Tuning a minibinder against a DUF2383 protein

The target was a DUF2383 domain-containing protein from Rhodobacterales, possibly just one domain of it.

Target sequence: MTLQQRVFPDYAAALRSAYEEEVSGESYFATLAEARDGRAREAFTLMTEMERVTARAVEPLLAAAGVQPSDRAMLLDEGRAAARALKDRSWRAHLLEMRDEYGAYVAEFEVVRAGAPDDLKHRVDLLIAHEVAIIDFARAELAGEPDSLAPLHRYLDRAAGI

Starting binder sequence: EDEDDDSRSRRRRRFARRMLQRLRQMVSNGRMSAFRFARFLIRIRRHFKGNPEIQSRARAAMELLQSDSNGRGARIMYYLERLAEAMERLLEEQ

Every structure and outcome here is a computed prediction, and none has been checked by experiment.

The first step made A34N and A38G in the binder's second helix. A34 had rested against target L86, with a backbone hydrogen bond to target E97, and A38 against target A82. The pair was expected to lower affinity sharply. N34 kept the old contacts, but G38 hardly reached A82. Glycine removes a methyl group and tends to loosen helices, making it a plausible culprit, though N34 may have contributed. The starting design remained the parent.

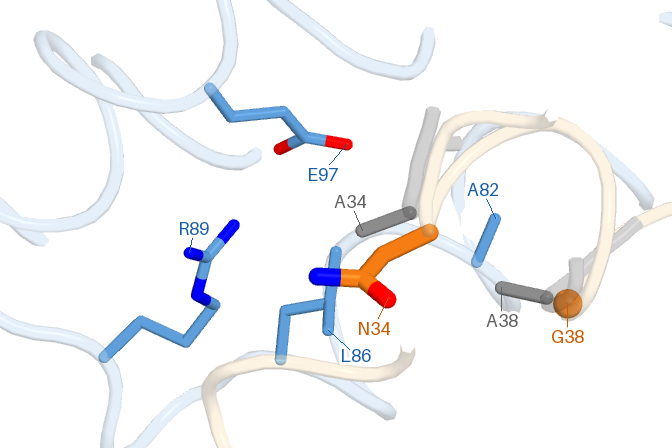
A34N and A38G near target A82, L86, R89 and E97, with old side chains in gray, new ones in orange and target residues in blue. Only one of the repeated predictions is pictured each time, with dashes for its possible hydrogen bonds; the text goes by what most predictions agree on, which may be fewer bonds.

Next came Q25D and F35L. Binder Q25 had grazed target V7, while F35 lay across target E21, S24, G25 and Y28. After these mutations, the binder was predicted to hold on about as tightly as the parent, which stayed in place. D25 had no lasting contact, and L35 retained only Y28. The full reach of the aromatic ring was apparently dispensable here.

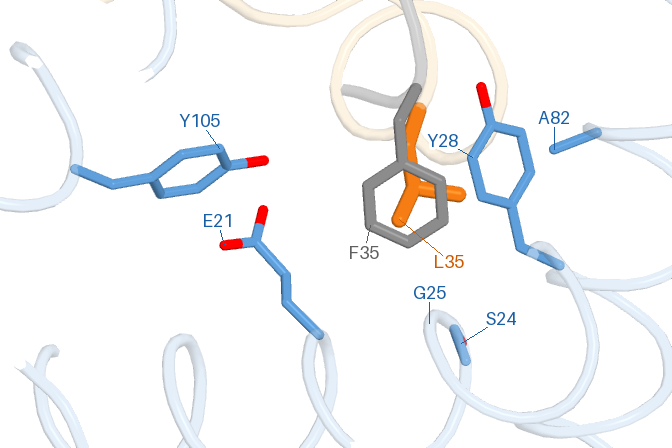
F35L beside target E21, S24, G25 and Y28.

F35R and A38V then changed the binder's ring beside target Y28 and its methyl group against target A82. The predicted effect was neither stronger nor weaker binding, and the mutations were not kept. R35 stayed against Y28, hydrogen-bonded to the backbone of target E21 and formed a salt bridge with target E51. V38 touched target A82 and L86. Arginine's long stem and charged tip may have made up for the ring.

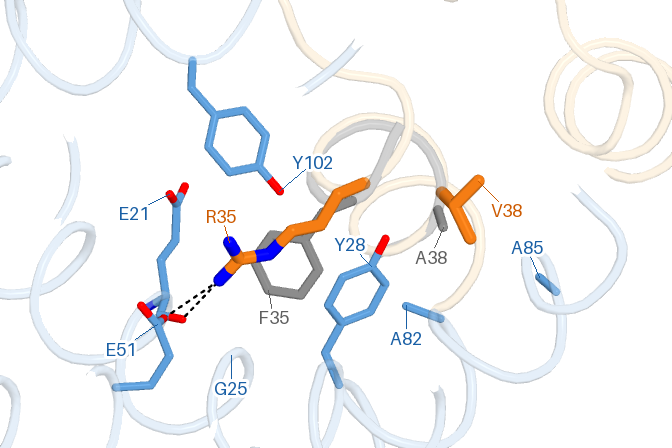
F35R and A38V among target E21, Y28, E51 and A82.

The following step paired R31K with L65Q. Binder R31 had formed a salt bridge with target E101, and the backbone of L65 a hydrogen bond with target R89. The changes were predicted to disfavor binding and were dropped. K31 still touched E101 without the bridge, and Q65 only brushed target L86 and R89. A polar amide may have suited that spot beside a leucine poorly, but the two effects could not be separated.

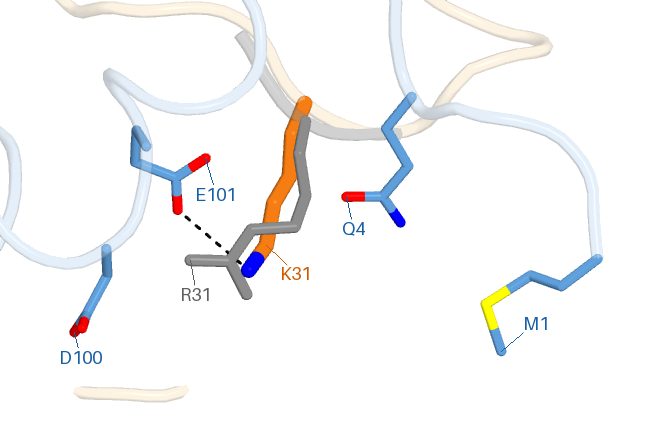
R31K near target Q4, D100 and E101.

F15E and R18Y altered the binder's first helix, where neither old residue had a lasting target contact. The computed call was that binding went up, and this design became the parent. E15 formed a salt bridge with target R16. Y18 lay against target A13 and R16 and hydrogen-bonded to the backbone of target S17. Binder R22 also engaged target S17 and E108. Trading an arginine for a ring and adding an acid probably made this helix a better partner for R16.

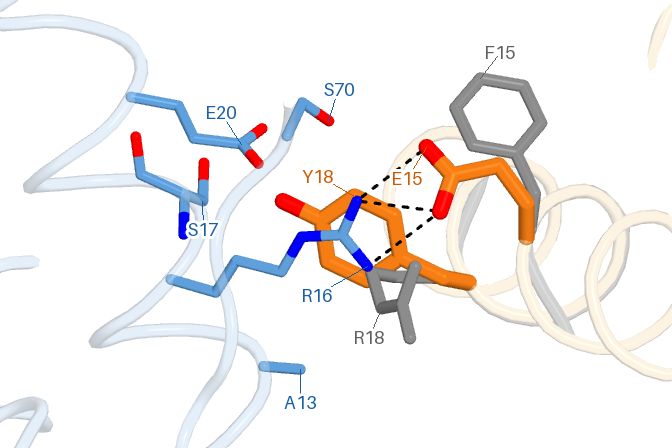
F15E and R18Y near target A13, R16 and S17, with the old binder laid onto the new pose.

Then came F35A and L65Y. Binder F35 had covered target E21, S24, G25, Y28 and A82, and L65 had its backbone bond to target R89. The mutations were expected to lower affinity a great deal and were discarded. Y65 preserved that bond, while A35 touched only Y28. Leucine had also touched only Y28 without a penalty, so the trouble may have been the space left by tiny alanine, or the bulk of Y65.

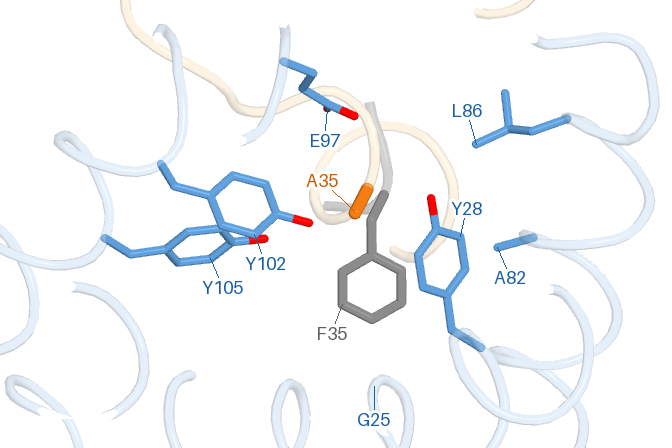
F35A with target G25, Y28 and A82.

I42V and R72N changed a binder isoleucine resting on target A81 and A82 and a loop arginine touching target E101. Afterward, the modelled grip was about as tight as the parent's, and the parent stood. V42 met target E78 and A81, while N72 lost touch with the target. A slightly smaller hydrophobic group seemed adequate at 42, and the loop contact seemed to matter little.

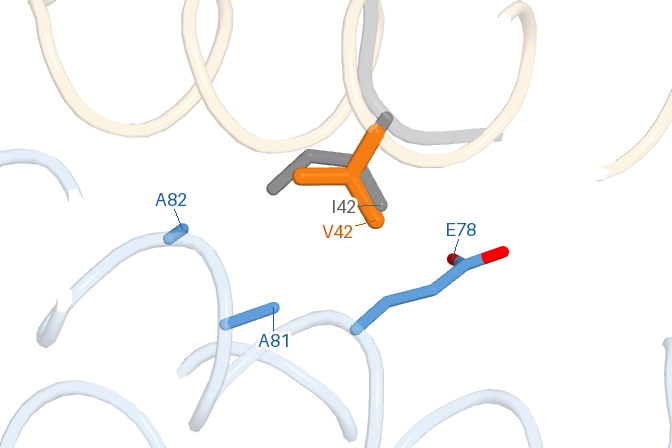
I42V against target E78, A81 and A82.

The next mutations were Y18V and F35V. Binder Y18 had engaged target A13, R16 and S17, and F35 the patch around target G25 and Y28. The predicted effect was weaker binding, so neither was retained. The binder shifted: V18 made no lasting contact, and V35 touched target Y28 and Y102. Binder E15 lost target R16, and binder R22 lost target S17. Short, branched valines probably lacked the reach of the rings, though either could have caused the loss.

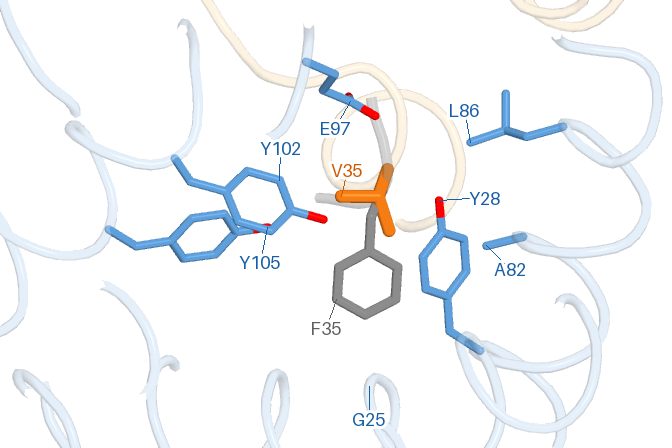
F35V near target G25, Y28 and Y102.

E15T and R36Q each removed a charge. Binder E15 had paired with target R16, while R36 bridged to target E21 and E108 and leaned on target Y105. These mutations were predicted to disfavor binding and were set aside. The binder shifted here too, with T15 out of contact and Y18 losing its partners. Q36 still touched Y105 and hydrogen-bonded to E21, but a neutral amide cannot form salt bridges. Charge pairing at one or both sites probably helped hold the binder in position.

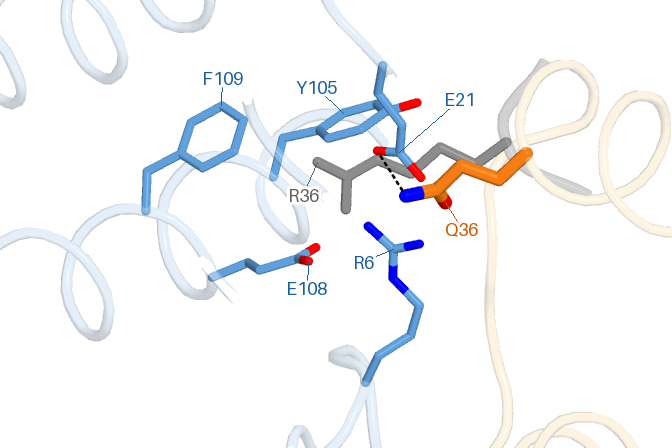
R36Q with target E21, Y105 and E108.

R31M and L65V followed. In this parent, binder R31 only skimmed target A104, and L65 still had its backbone bond to target R89. Here the prediction was that binding went up, and both mutations were carried forward. M31 also just skimmed A104, and V65 lightly touched target L86 and R89. The contacts did not explain the gain, although they suggested that neither a charge at 31 nor that backbone bond was essential.

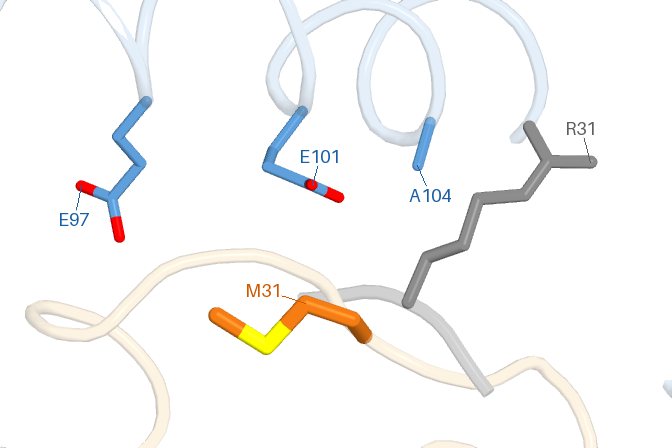
R31M near target E97, E101 and A104.

The next step tried S28V and M31F. Binder S28 had sat against target V7, and M31 had slight contact with target A104. The pair was expected to leave affinity intact, and the parent was unchanged. F31 settled against target A104 and Y105, while V28 drew back from V7. The changes may have offset each other, or both may have mattered little.

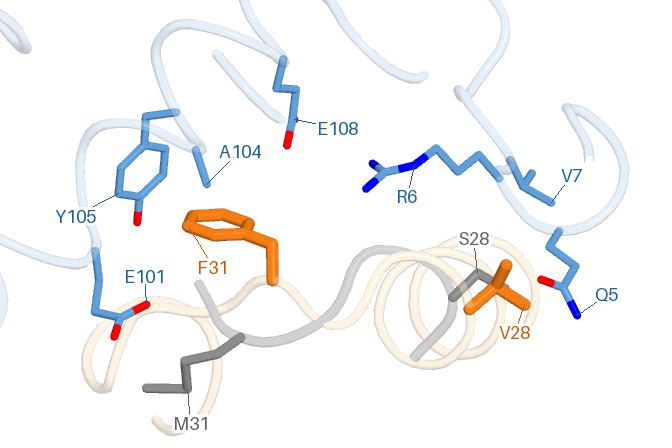
S28V and M31F near target V7, A104 and Y105.

M32Q and A38S made two binder positions more polar. M32 had grazed target E101, and A38 had nestled against target A82 and L86. With these changes, the binder was predicted to hold on far more loosely than the parent, and they were dropped. Q32 brushed target Q4 and E97, and S38 kept only A82. Binder E15 and Y18 also lost target R16. Together with the glycine and valine results, this suggested that 38 needs a nonpolar side chain, though it was never changed alone.

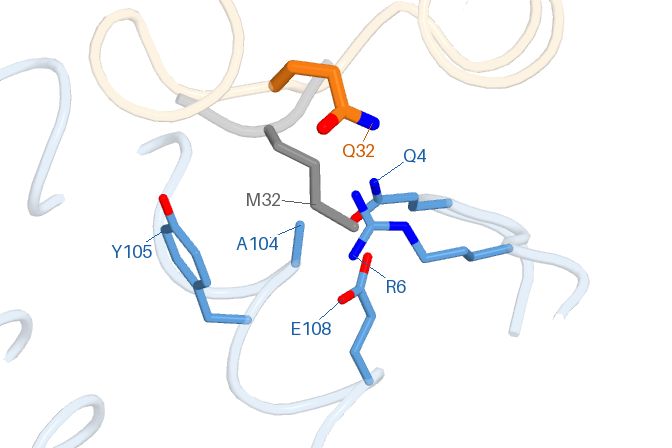
M32Q near target Q4, R6, A104 and Y105.

N29W and R43K came next. Binder N29 had hydrogen-bonded with target R6 and V7. R43, although close to the like charge of target R16, had bridged to target E20 and E78 and hydrogen-bonded to target S70. The expected effect was weaker binding, and the parent stayed. W29 lay against R6 and V7 without the hydrogen bonds, and K43 touched E78 without either bridge. Arginine's broad tip may span separate acids better than lysine's, but the lost bonds at 29 could also have been responsible.

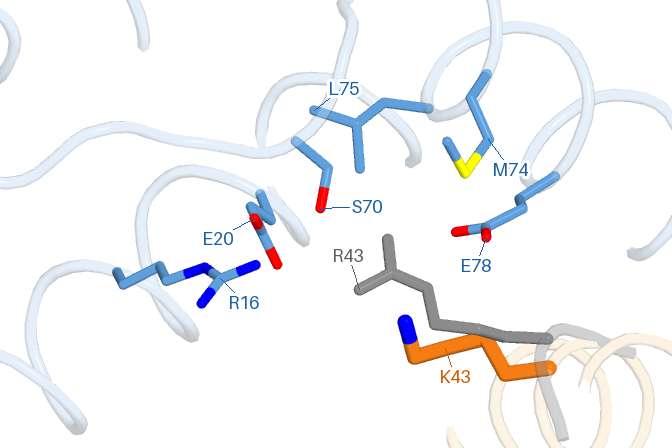
R43K among target R16, E20, S70 and E78.

R22Y and R36H replaced two binder arginines. R22 had bonded to target S17 and E108, while R36 bridged to target E21 and E108 and touched target Y105. The substitutions were predicted to disfavor binding strongly and were not kept. Y22 turned to target R6. H36 touched Y105 and hydrogen-bonded to target R6 and E21, but the salt bridges were gone, as were binder Y18's contacts. As with Q36, hydrogen bonding seemed a poor substitute for positive charge facing these acids.

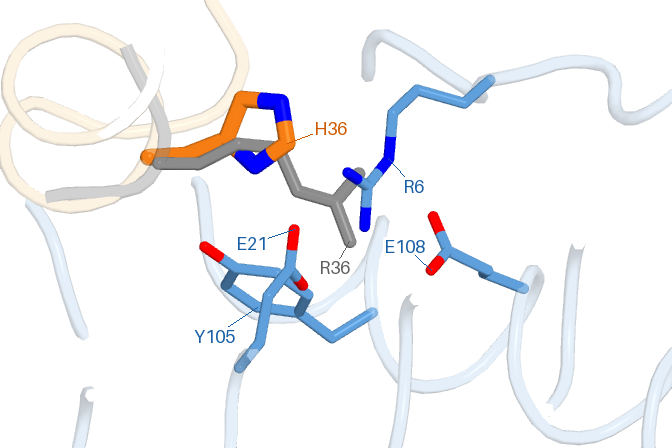
R36H with target R6, E21, Y105 and E108.

M32Y and A34P changed the binder around the start of its second helix. M32 had only grazed target E101, while A34 touched target L86 and made a backbone bond to target E97. The computed verdict was that binding rose, and this became the parent. Y32 rested against E101, and P34 gave up the backbone bond but fitted against target L86, R89 and E97. Proline is often comfortable at the start of a helix and may have stiffened it, while both rings offered more surface. Neither could be credited alone.

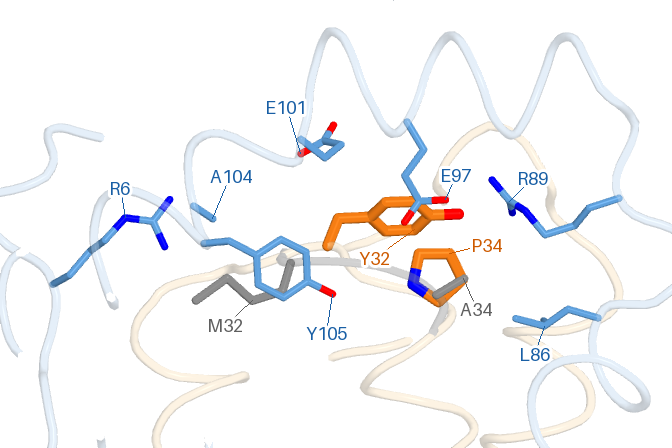
M32Y and A34P near target L86, R89, E97 and E101.

R72D and M87V involved a binder loop and the fourth helix, at positions with no lasting target contact in this parent. They were expected to leave affinity intact and were not adopted. Neither new residue engaged the target, which probably explains why even a charge reversal went unnoticed.

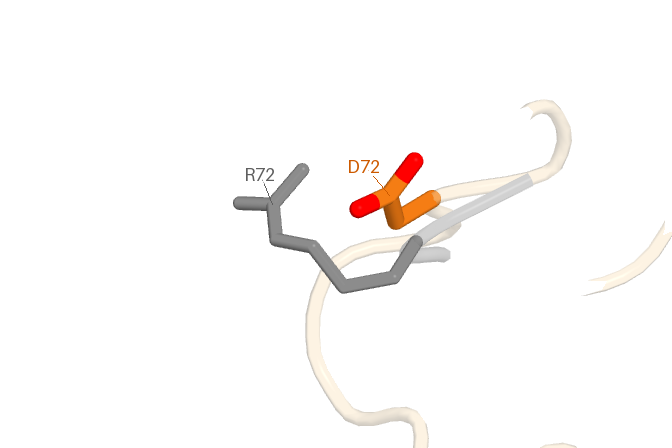
R72D, with no target residue close enough to draw.

S7E and E92A changed residues near the binder's two ends, neither in steady contact with the target. The resulting binder was predicted to hold about as tightly as the parent, which was retained. E7 and A92 also stayed clear of the target, so moving a negative charge between these sites seemed unimportant.

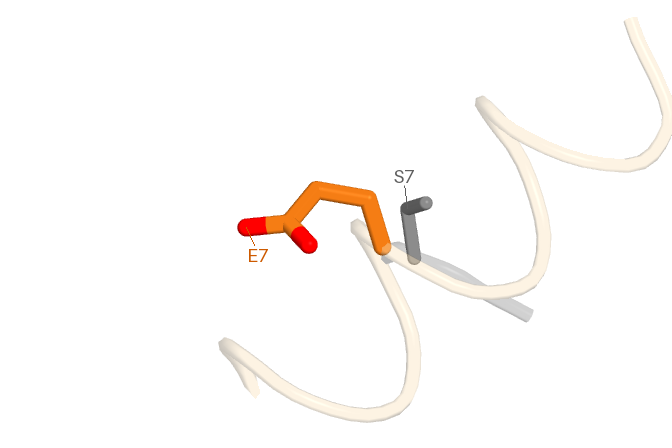
S7E, with no target residue near enough to show.

R17Q and S69E altered a binder arginine with no lasting contact and a loop serine that brushed target R89 and A93. The predicted effect was neither stronger nor weaker binding, and the parent stood. Q17 stayed out of contact, while E69 hydrogen-bonded to target S90 and touched A93. New contacts from this loop apparently added little.

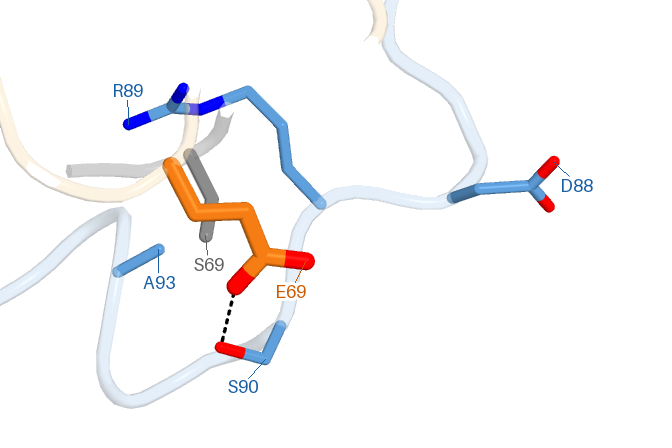
S69E beside target R89, S90 and A93.

The best design overall therefore carried F15E, R18Y, R31M, M32Y, A34P and L65V. It was predicted to bind far better than the starting design, with a confidently modelled interface.

Final binder sequence: EDEDDDSRSRRRRREARYMLQRLRQMVSNGMYSPFRFARFLIRIRRHFKGNPEIQSRARAAMELVQSDSNGRGARIMYYLERLAEAMERLLEEQ

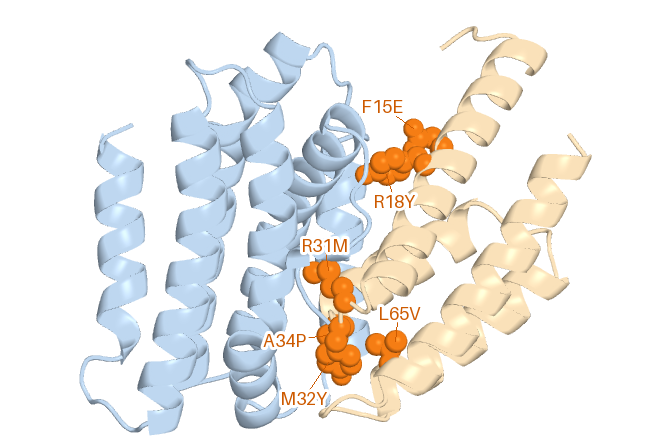
The final complex, with the target in pale blue, the binder in pale orange and side chains that differ from the start as orange spheres.

Because mutations came in pairs, the lessons for single positions remain inferences. The predictions favored an interface built around the binder's second helix. Its nonpolar side had a sizeable residue at 35 against target Y28, with phenylalanine, leucine and arginine all tolerated. Alanine or valine at 38 and isoleucine or valine at 42 covered target A81, A82 and L86. Its charged side set R36 against target E21 and E108, and R43 against target E20 and E78. Binder R39 and R46 added bridges to target E21, E78 and D77, but were never varied.

Around that core, the predictions favored an acid at binder 15 and tyrosine at 18 facing target R16, with arginine at 22 reaching target S17 and E108. They also favored methionine or phenylalanine at 31 near target A104 and Y105, tyrosine at 32 against target E101, proline at 34 beside target L86, and valine at 65.

The changes to avoid, going by the pairs predicted to weaken binding, were glycine or serine at binder 38, alanine or valine at 35, glutamine or tyrosine at 65, and replacing E15, Y18 or the arginines at 22, 36 and 43. Mutations away from the interface brought no predicted benefit.